Q: The target is a KTSC domain-containing protein from Acinetobacter: MPLLTDTTISESMLVESLENDAITHIRIIPIEGKFSVYISLNWKDGESLLVTSKKQPRFWSSLDRLFRFITDKSTNSHKLQISITAKG

The starting nanobody, numbered sequentially along its chain, is: EVQLVESGGGLVQAGGSLRLFCAASGFKVSNYFMAWLRQAPGKRREWVATIYKKGNESYADSVKDRFTISRDNAKNTVSLQMNSLKPEDTAIYFCARIVPGAGPIVRIAFSYWGQGTQVTVSS

Computed backbone of the complex, before any changes:
Amino acid sequence: MPLLTDTTISESMLVESLENDAITHIRIIPIEGKFSVYISLNWKDGESLLVTSKKQPRFWSSLDRLFRFITDKSTNSHKLQISITAKG
Amino acid sequence: EVQLVESGGGLVQAGGSLRLFCAASGFKVSNYFMAWLRQAPGKRREWVATIYKKGNESYADSVKDRFTISRDNAKNTVSLQMNSLKPEDTAIYFCARIVPGAGPIVRIAFSYWGQGTQVTVSS
């Protein structure tokens, strides 16, 4: 079985991946009134958590702003799958 | 015609270093995310490192802080500097071009992989 390797992604890597159609899925998780973001890349297994430059989770307070950020950067947004998973 | 040719493999003692090279033709490496993969005997091919178009680097946890991916746009090559090698790093190493809009994860187009270069790390 392959090892899960890199579990984080920076904002600059996310933007470049959106611009180059390298994302298969984005999973949004509500956490304590904000949202964290997990990214599935088309070239590796597993998900990567969106983090700040200090490698802390990047939280969003507005789904509308998060969605607009994603779609504004995406070159092929109609193929991009986005899901919101309620906290279990 | 797109081609990737890996080189620089060999036999090295644990703790040693090697530098792998990937010469690309038929496209510019600067226009794609480029990756190194490896396959150990009896194991599935696994991802090692990726260099983004703008130069961001991503590494598998097993090689982080020991391996460095780099790119030379003038020579149209991608390199993998491997330090502090361990017997577990023994594998055939492949260079790959990541295709935009490809299907499910782990699908890297095999038609753009060369024959690979063998790295053997003795204890």

A: All structures and binding effects described here are predicted rather than measured.

Q: What does the binder mutation K54G do?

A: K54, in CDR2, rests against target E16 and shares a backbone hydrogen bond with it. Predicted affinity falls sharply with glycine. No reliable pose emerges, but losing the side chain and loosening the loop may both contribute.

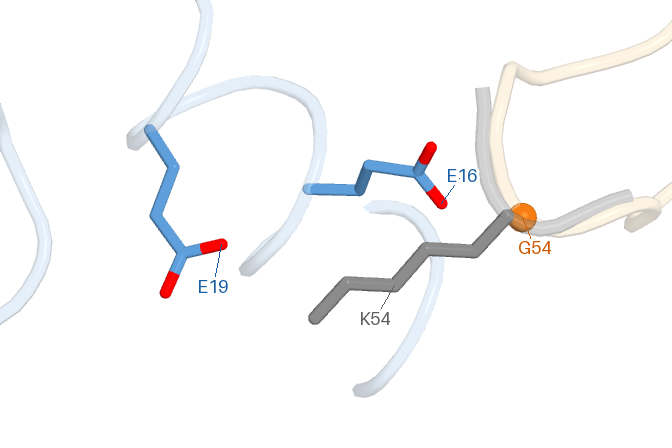
K54G is shown near target E16 and E19, with the old side chain gray, the new one orange and target residues blue. The close-ups each come from a single predicted structure, whose polar contacts are dashed; the text follows the consensus of the predictions, so the two can differ.

Q: What about N56D+S58G, also in CDR2?

A: Binder N56 hydrogen-bonds to target S12 and touches M13, while binder S58 hydrogen-bonds to target D6. Computed binding goes up, making this mutant the running best.

D56 keeps both contacts and adds target L3, despite sitting near the like-charged E16. G58 only grazes target L4 and M13. Binder E57 and Y59 gain backbone hydrogen bonds to target L3 and L4, and binder Y52 bonds to target S17. Glycine may let the backbones approach, though neither mutation is tested alone.

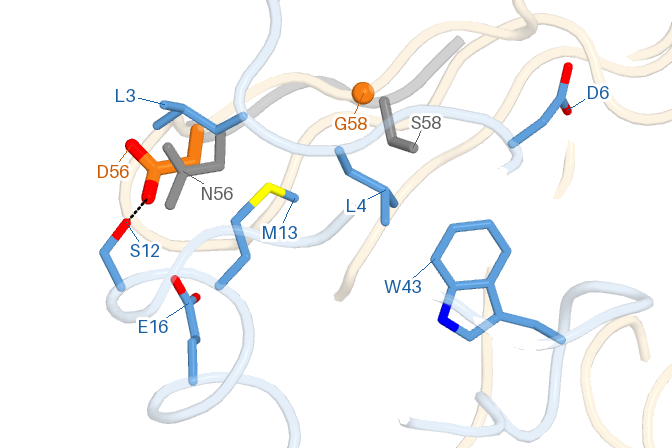
N56D+S58G is shown with target L3, L4, D6, S12, M13, E16 and W43.

Q: With that pair carried forward, how does P100M fare?

A: P100, in CDR3, lies against target D21. The mutant is expected to be a much weaker binder. Methionine contacts target N20 instead, and the loop probably misses the shape that proline's ring imposes.

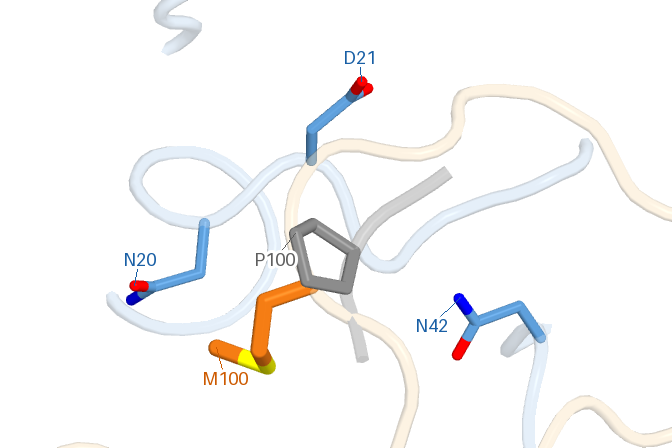
P100M is shown with target N20, D21 and N42.

Q: And G101I+I105L, in the same loop?

A: Binder G101 makes a backbone-to-backbone hydrogen bond with target D21, and binder I105 touches target W43. The pair is predicted to be harmful. I101 keeps the bond and adds packing against target D21, I23, T24 and N42, but L105 has no lasting contact and binder W47 leaves target D6. The losses apparently outweigh the added packing.

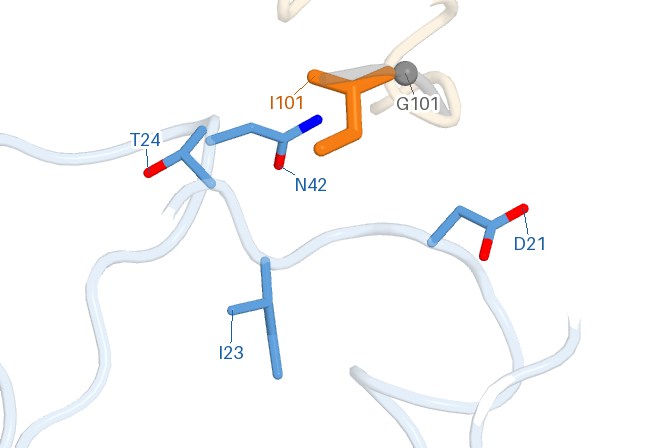
G101I is shown with target D21, I23, T24 and N42.

Q: What happens with K53L+A102T?

A: K53, in CDR2, has a backbone hydrogen bond with target E16 and both touches and hydrogen-bonds to N20. A102, in CDR3, brushes target T24. Computed binding goes down steeply. L53 retains only the backbone bond, while T102 meets target K79. Binder W47 loses target L4 and T5, and binder Y52 its bond to S17. Leucine's inability to hydrogen-bond with N20 may matter, but either mutation could shift the binder.

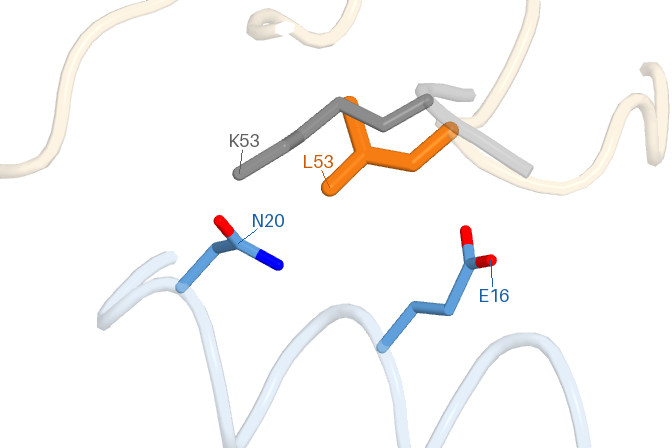
K53L is shown beside target E16 and N20.

Q: How about Y52F+I98A?

A: Y52, in CDR2, sits among target M13, E16, S17 and W43, hydrogen-bonding to S17. I98, in CDR3, leans on target W43. Predicted affinity is lower. F52 contacts target L4, M13, E16 and W43 but loses S17. A98 still reaches W43, now joined by binder F33. The missing hydroxyl or the smaller side chain at 98 could be responsible.

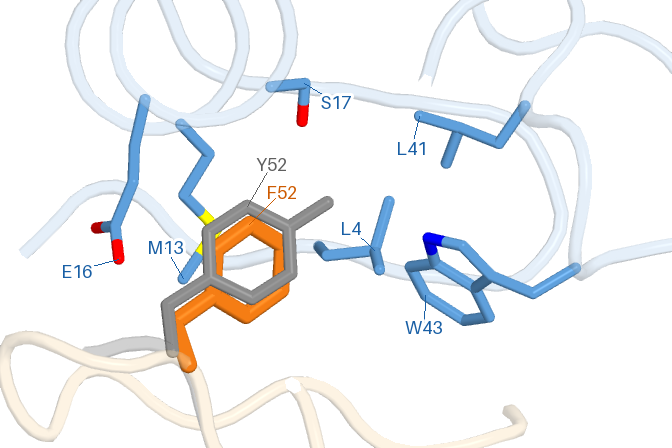
Y52F is shown among target L4, M13, E16, S17, L41 and W43.

Q: What does Y52R+Y59F give?

A: Besides replacing Y52 beside the target helix and W43, it changes binder Y59, which touches target P2 and pairs its backbone with L4. Predicted affinity falls a long way, and no dependable pose is found. Phenylalanine could still make a backbone bond, so the charge introduced into partly nonpolar surroundings at 52 is the likelier cause.

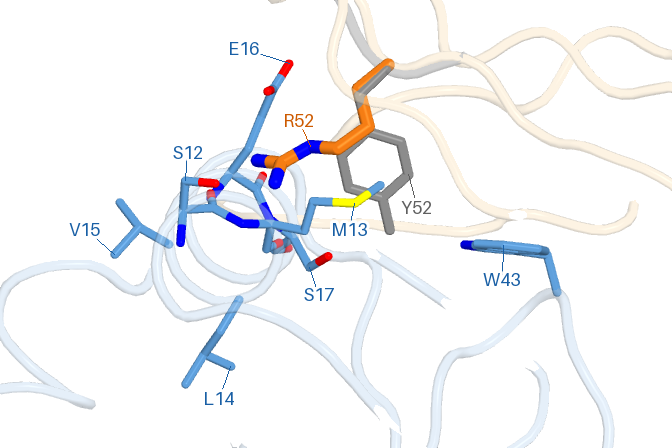
Y52R is laid onto the earlier design's pose, near target S12 through S17 and W43.

Q: And Y52G+I98P?

A: Both original binder residues touch target W43, and Y52 also covers M13, E16 and S17. This pair is predicted to be very harmful. P98 still meets W43, but G52 only skims target L3 and E16, and binder K53 loses its hydrogen bond to target N20. Removing the ring probably leaves a gap.

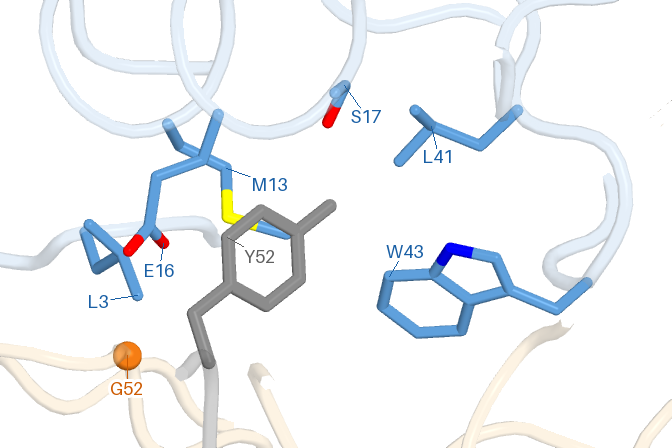
Y52G is shown with target L3, M13, E16, S17, L41 and W43.

Q: What does Y52G do alone?

A: It removes the same tyrosine packing and bond to target S17, with binder I98 intact. Computed binding again goes far down. Glycine keeps just a glancing contact with target E16, and binder F33, W47 and D56 lose their packing with target N20, D6 and M13, respectively. The ring seems to seat its neighbours as well as itself.

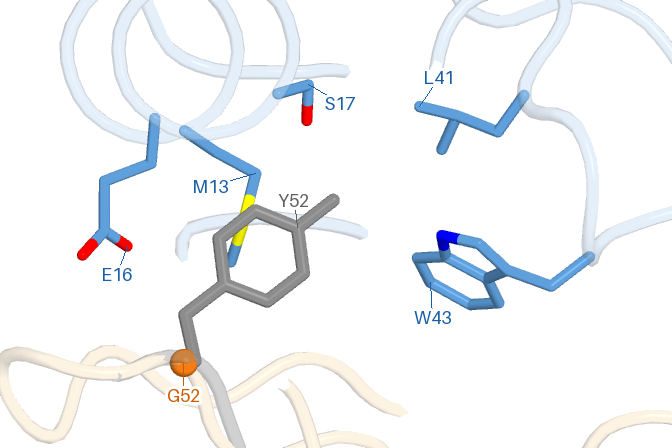
Y52G is shown with target M13, E16, S17, L41 and W43.

Q: Back in CDR3, what about G101H?

A: G101 bonds through its backbone to target D21. With histidine, predicted affinity is much lower. The bond disappears and H101 only brushes target D21 and N42, although binder I108 gains contact with target W43. Glycine's small size or flexibility may help this loop fit.

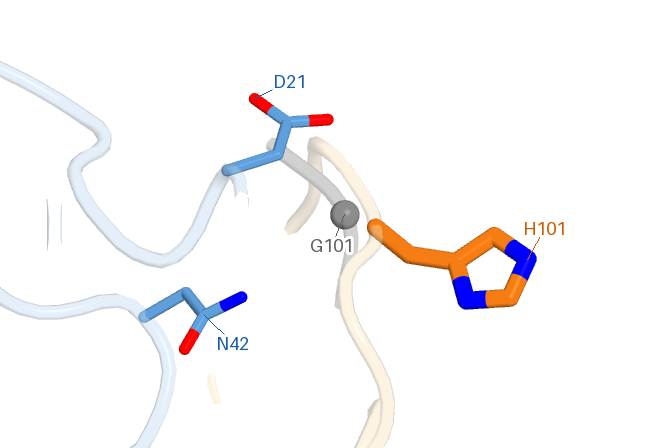
G101H is shown beside target D21 and N42.

Q: How does T50L+G101D fare?

A: T50, in CDR2, touches target W43, while binder G101 holds the backbone of target D21. The mutant is expected to bind far more weakly. L50 stays against W43, and D101 trades the backbone bond for a salt bridge to target K79. Binder W47 and Y52 gain hydrogen bonds to target D6 and W43, while binder F33 loses target S17. A displaced CDR3 could explain the result, though leucine may contribute.

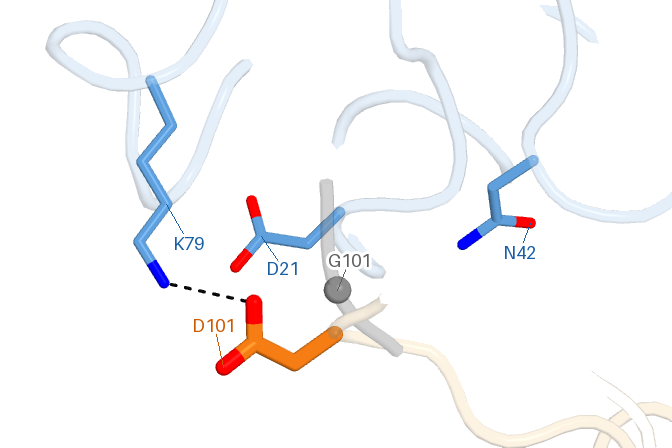
G101D is shown with target D21, N42 and K79.

Q: What about Y52F+I98S?

A: Binder Y52 supplies the hydrogen bond to target S17, and both positions contact target W43. Predicted affinity falls steeply. F52 has the same partners as in Y52F+I98A, but S98 makes no stable contact. Binder K54 also loses the salt bridge it makes to target E19 in the running best. The milder result with alanine suggests that position 98 needs nonpolar contact with W43.

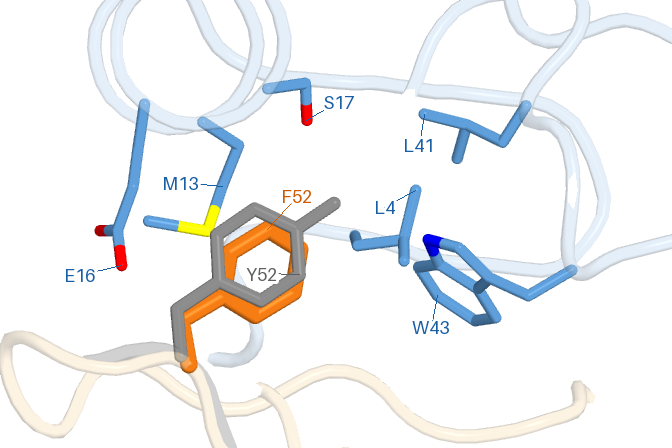
Y52F is shown with target L4, M13, E16, S17, L41 and W43.

Q: And Y52I?

A: The tyrosine spans target M13, E16, S17 and W43. Isoleucine is predicted to be very harmful. It reaches only M13 and E16, and the salt bridge from binder K54 to target E19 is among the neighbouring contacts lost. A shorter, branched side chain apparently cannot replace the flat ring, even though it is hydrophobic.

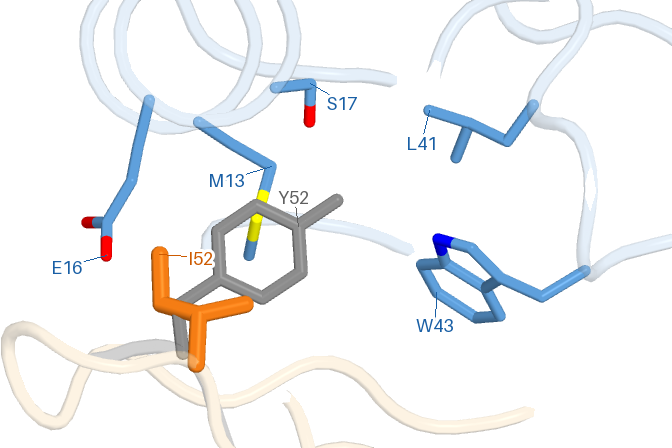
Y52I is shown among target M13, E16, S17, L41 and W43.

Q: What does Y52R do by itself?

A: It replaces the ring between the target helix and W43, this time keeping binder Y59. Computed binding drops heavily, with no trustworthy pose. Arginine alone therefore suffices for a large predicted loss, probably because its flexible, charged side chain cannot reproduce the ring's packing.

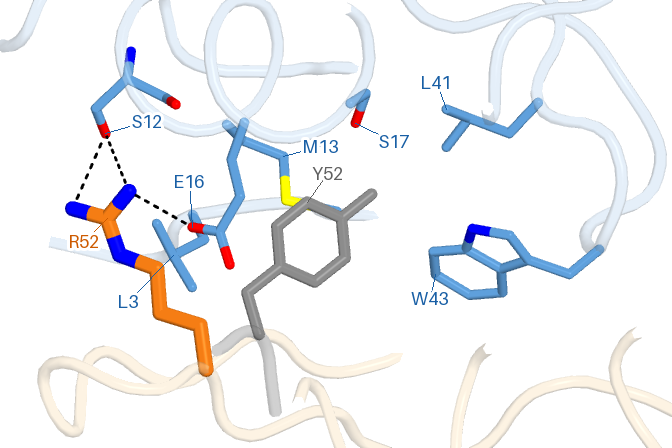
Y52R is shown with target L3, S12, M13, E16, S17, L41 and W43.

Q: How about T50R?

A: Binder T50 sits against target W43. The mutant is expected to be a far weaker binder. Its placement is uncertain, so contacts offer no explanation, but a long, charged side chain may crowd the tryptophan.

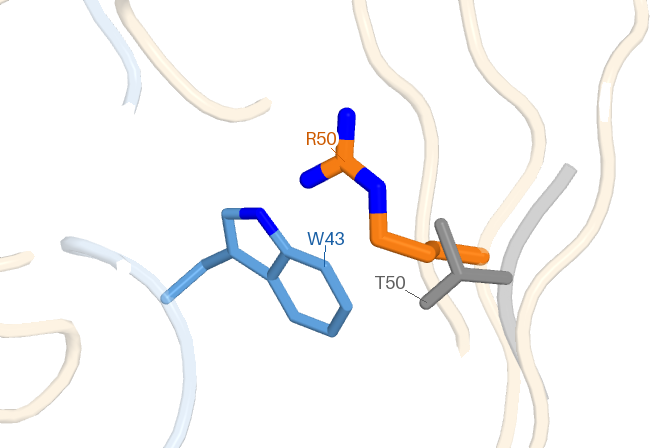
T50R is shown beside target W43.

Q: What happens with F33Q+G58V?

A: F33, in CDR1, lies along target E16, S17 and N20, and binder G58 lightly touches target L4 and M13. Predicted affinity is far lower, and the complex has no convincing pose. Glutamine may cover the helix poorly, or valine may obstruct the nearby backbone pairing. The two effects cannot be separated.

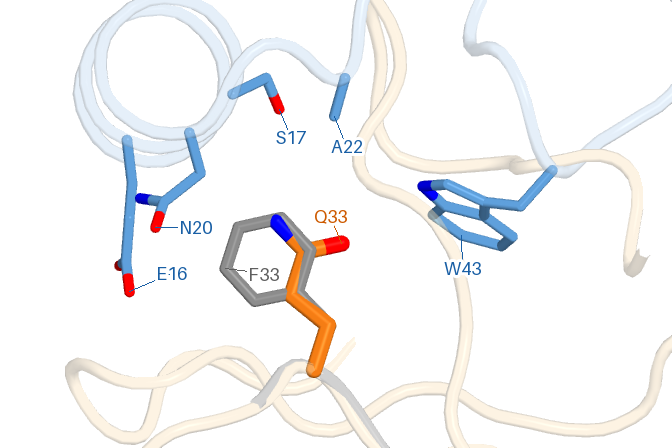
F33Q is laid onto the earlier design's pose, with target E16, S17, N20, A22 and W43.

Q: And K54I+E57D?

A: Binder K54 has packing and a backbone hydrogen bond with target E16, plus the salt bridge to E19. Binder E57 pairs its backbone with target L3. Computed binding goes down sharply, again without a reliable pose. Together with K54G, this suggests that lysine suits the acidic side of the helix, although E57D may share the blame.

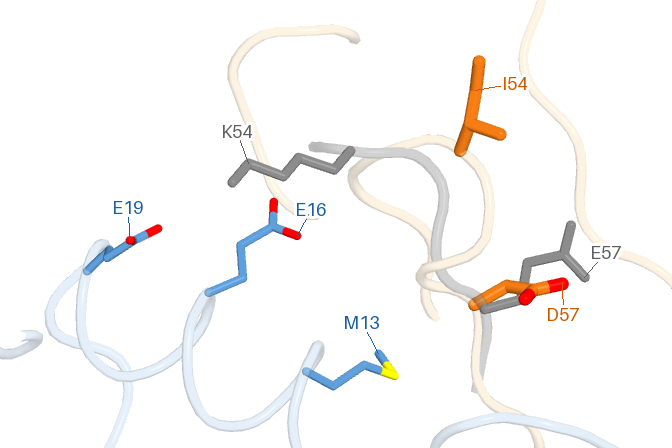
K54I+E57D is laid onto the earlier design's pose, near target M13, E16 and E19.

Q: What does D56F do?

A: Binder D56 touches target L3 and M13 and hydrogen-bonds to S12, with its negative charge close to target E16. Predicted affinity rises, and this mutant becomes the running best.

F56 rests on target S12 and M13, giving up the hydrogen bond and the L3 contact. Binder Y52 gains a hydrogen bond to target W43, while binder W47 loses target D6. Relieving charge repulsion and placing a ring against methionine probably outweigh those losses.

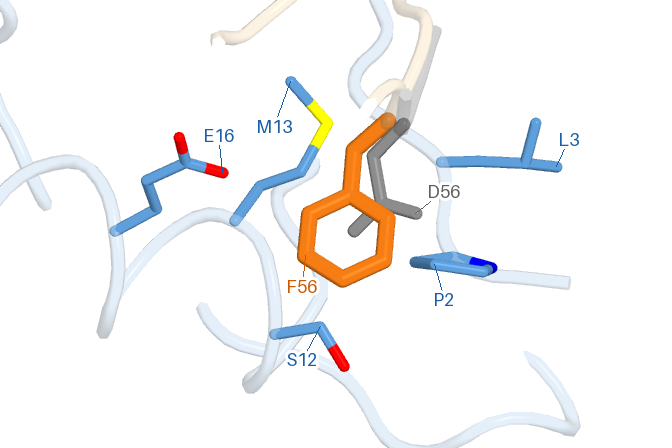
D56F is shown with target P2, L3, S12, M13 and E16.

Q: With F56 in place, what about G103D+V106L?

A: Neither CDR3 residue has a persistent contact with the target. The pair is predicted to be harmless, with computed binding about the same, so the running best stays. Neither new residue engages the target, which probably explains the tolerance, although binder A109 now touches target W43.

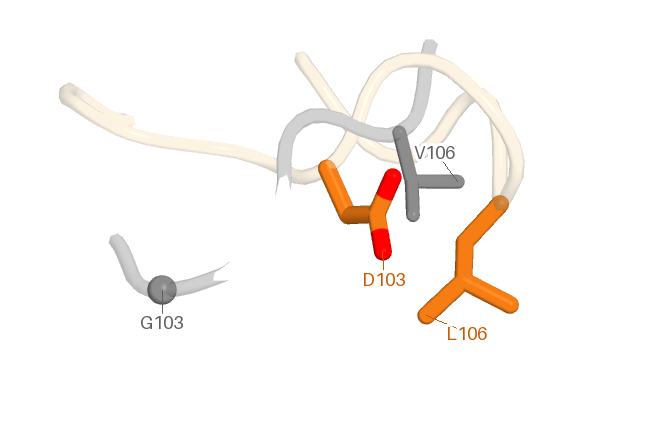
G103D+V106L is shown with the old binder laid onto the new pose and no target residue close enough to draw.

Q: Which design is best overall?

A: The one carrying N56F+S58G relative to the start, with far higher predicted affinity and a confidently modelled interface: EVQLVESGGGLVQAGGSLRLFCAASGFKVSNYFMAWLRQAPGKRREWVATIYKKGFEGYADSVKDRFTISRDNAKNTVSLQMNSLKPEDTAIYFCARIVPGAGPIVRIAFSYWGQGTQVTVSS

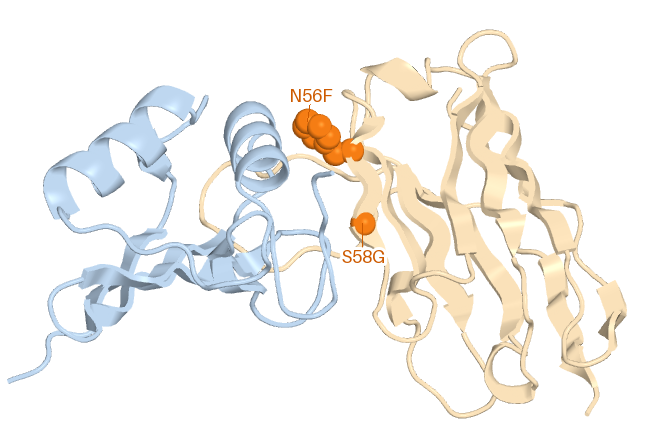
The whole final complex is shown with the target pale blue, the binder pale orange and side chains that differ from the start as orange spheres.

Q: What does this target want from a binder?

A: The predictions favor aromatic binder residues along the target helix from S12 to N20: F33, F56 and especially Y52, which also hydrogen-bonds to target S17 and W43. Binder K53 and K54 supply polar and positive partners for target N20 and E19. Around target W43, they favor uncharged packing from binder W47, T50, I98 and F110.

Backbone fit appears to matter too. Binder G58 accompanies the pairing of Y59 with target L4, while binder V99 and G101, flanking P100, bond to target N42 and D21. In the framework, binder R44 adds a salt bridge to target D45.

The predictions argue against replacing binder Y52, K54, P100 or G101, and against arginine at 50, serine at 98 or a negative charge at 56 beside target E16. Added contacts alone are a poor guide, since several mutants gain some and still have lower predicted affinity.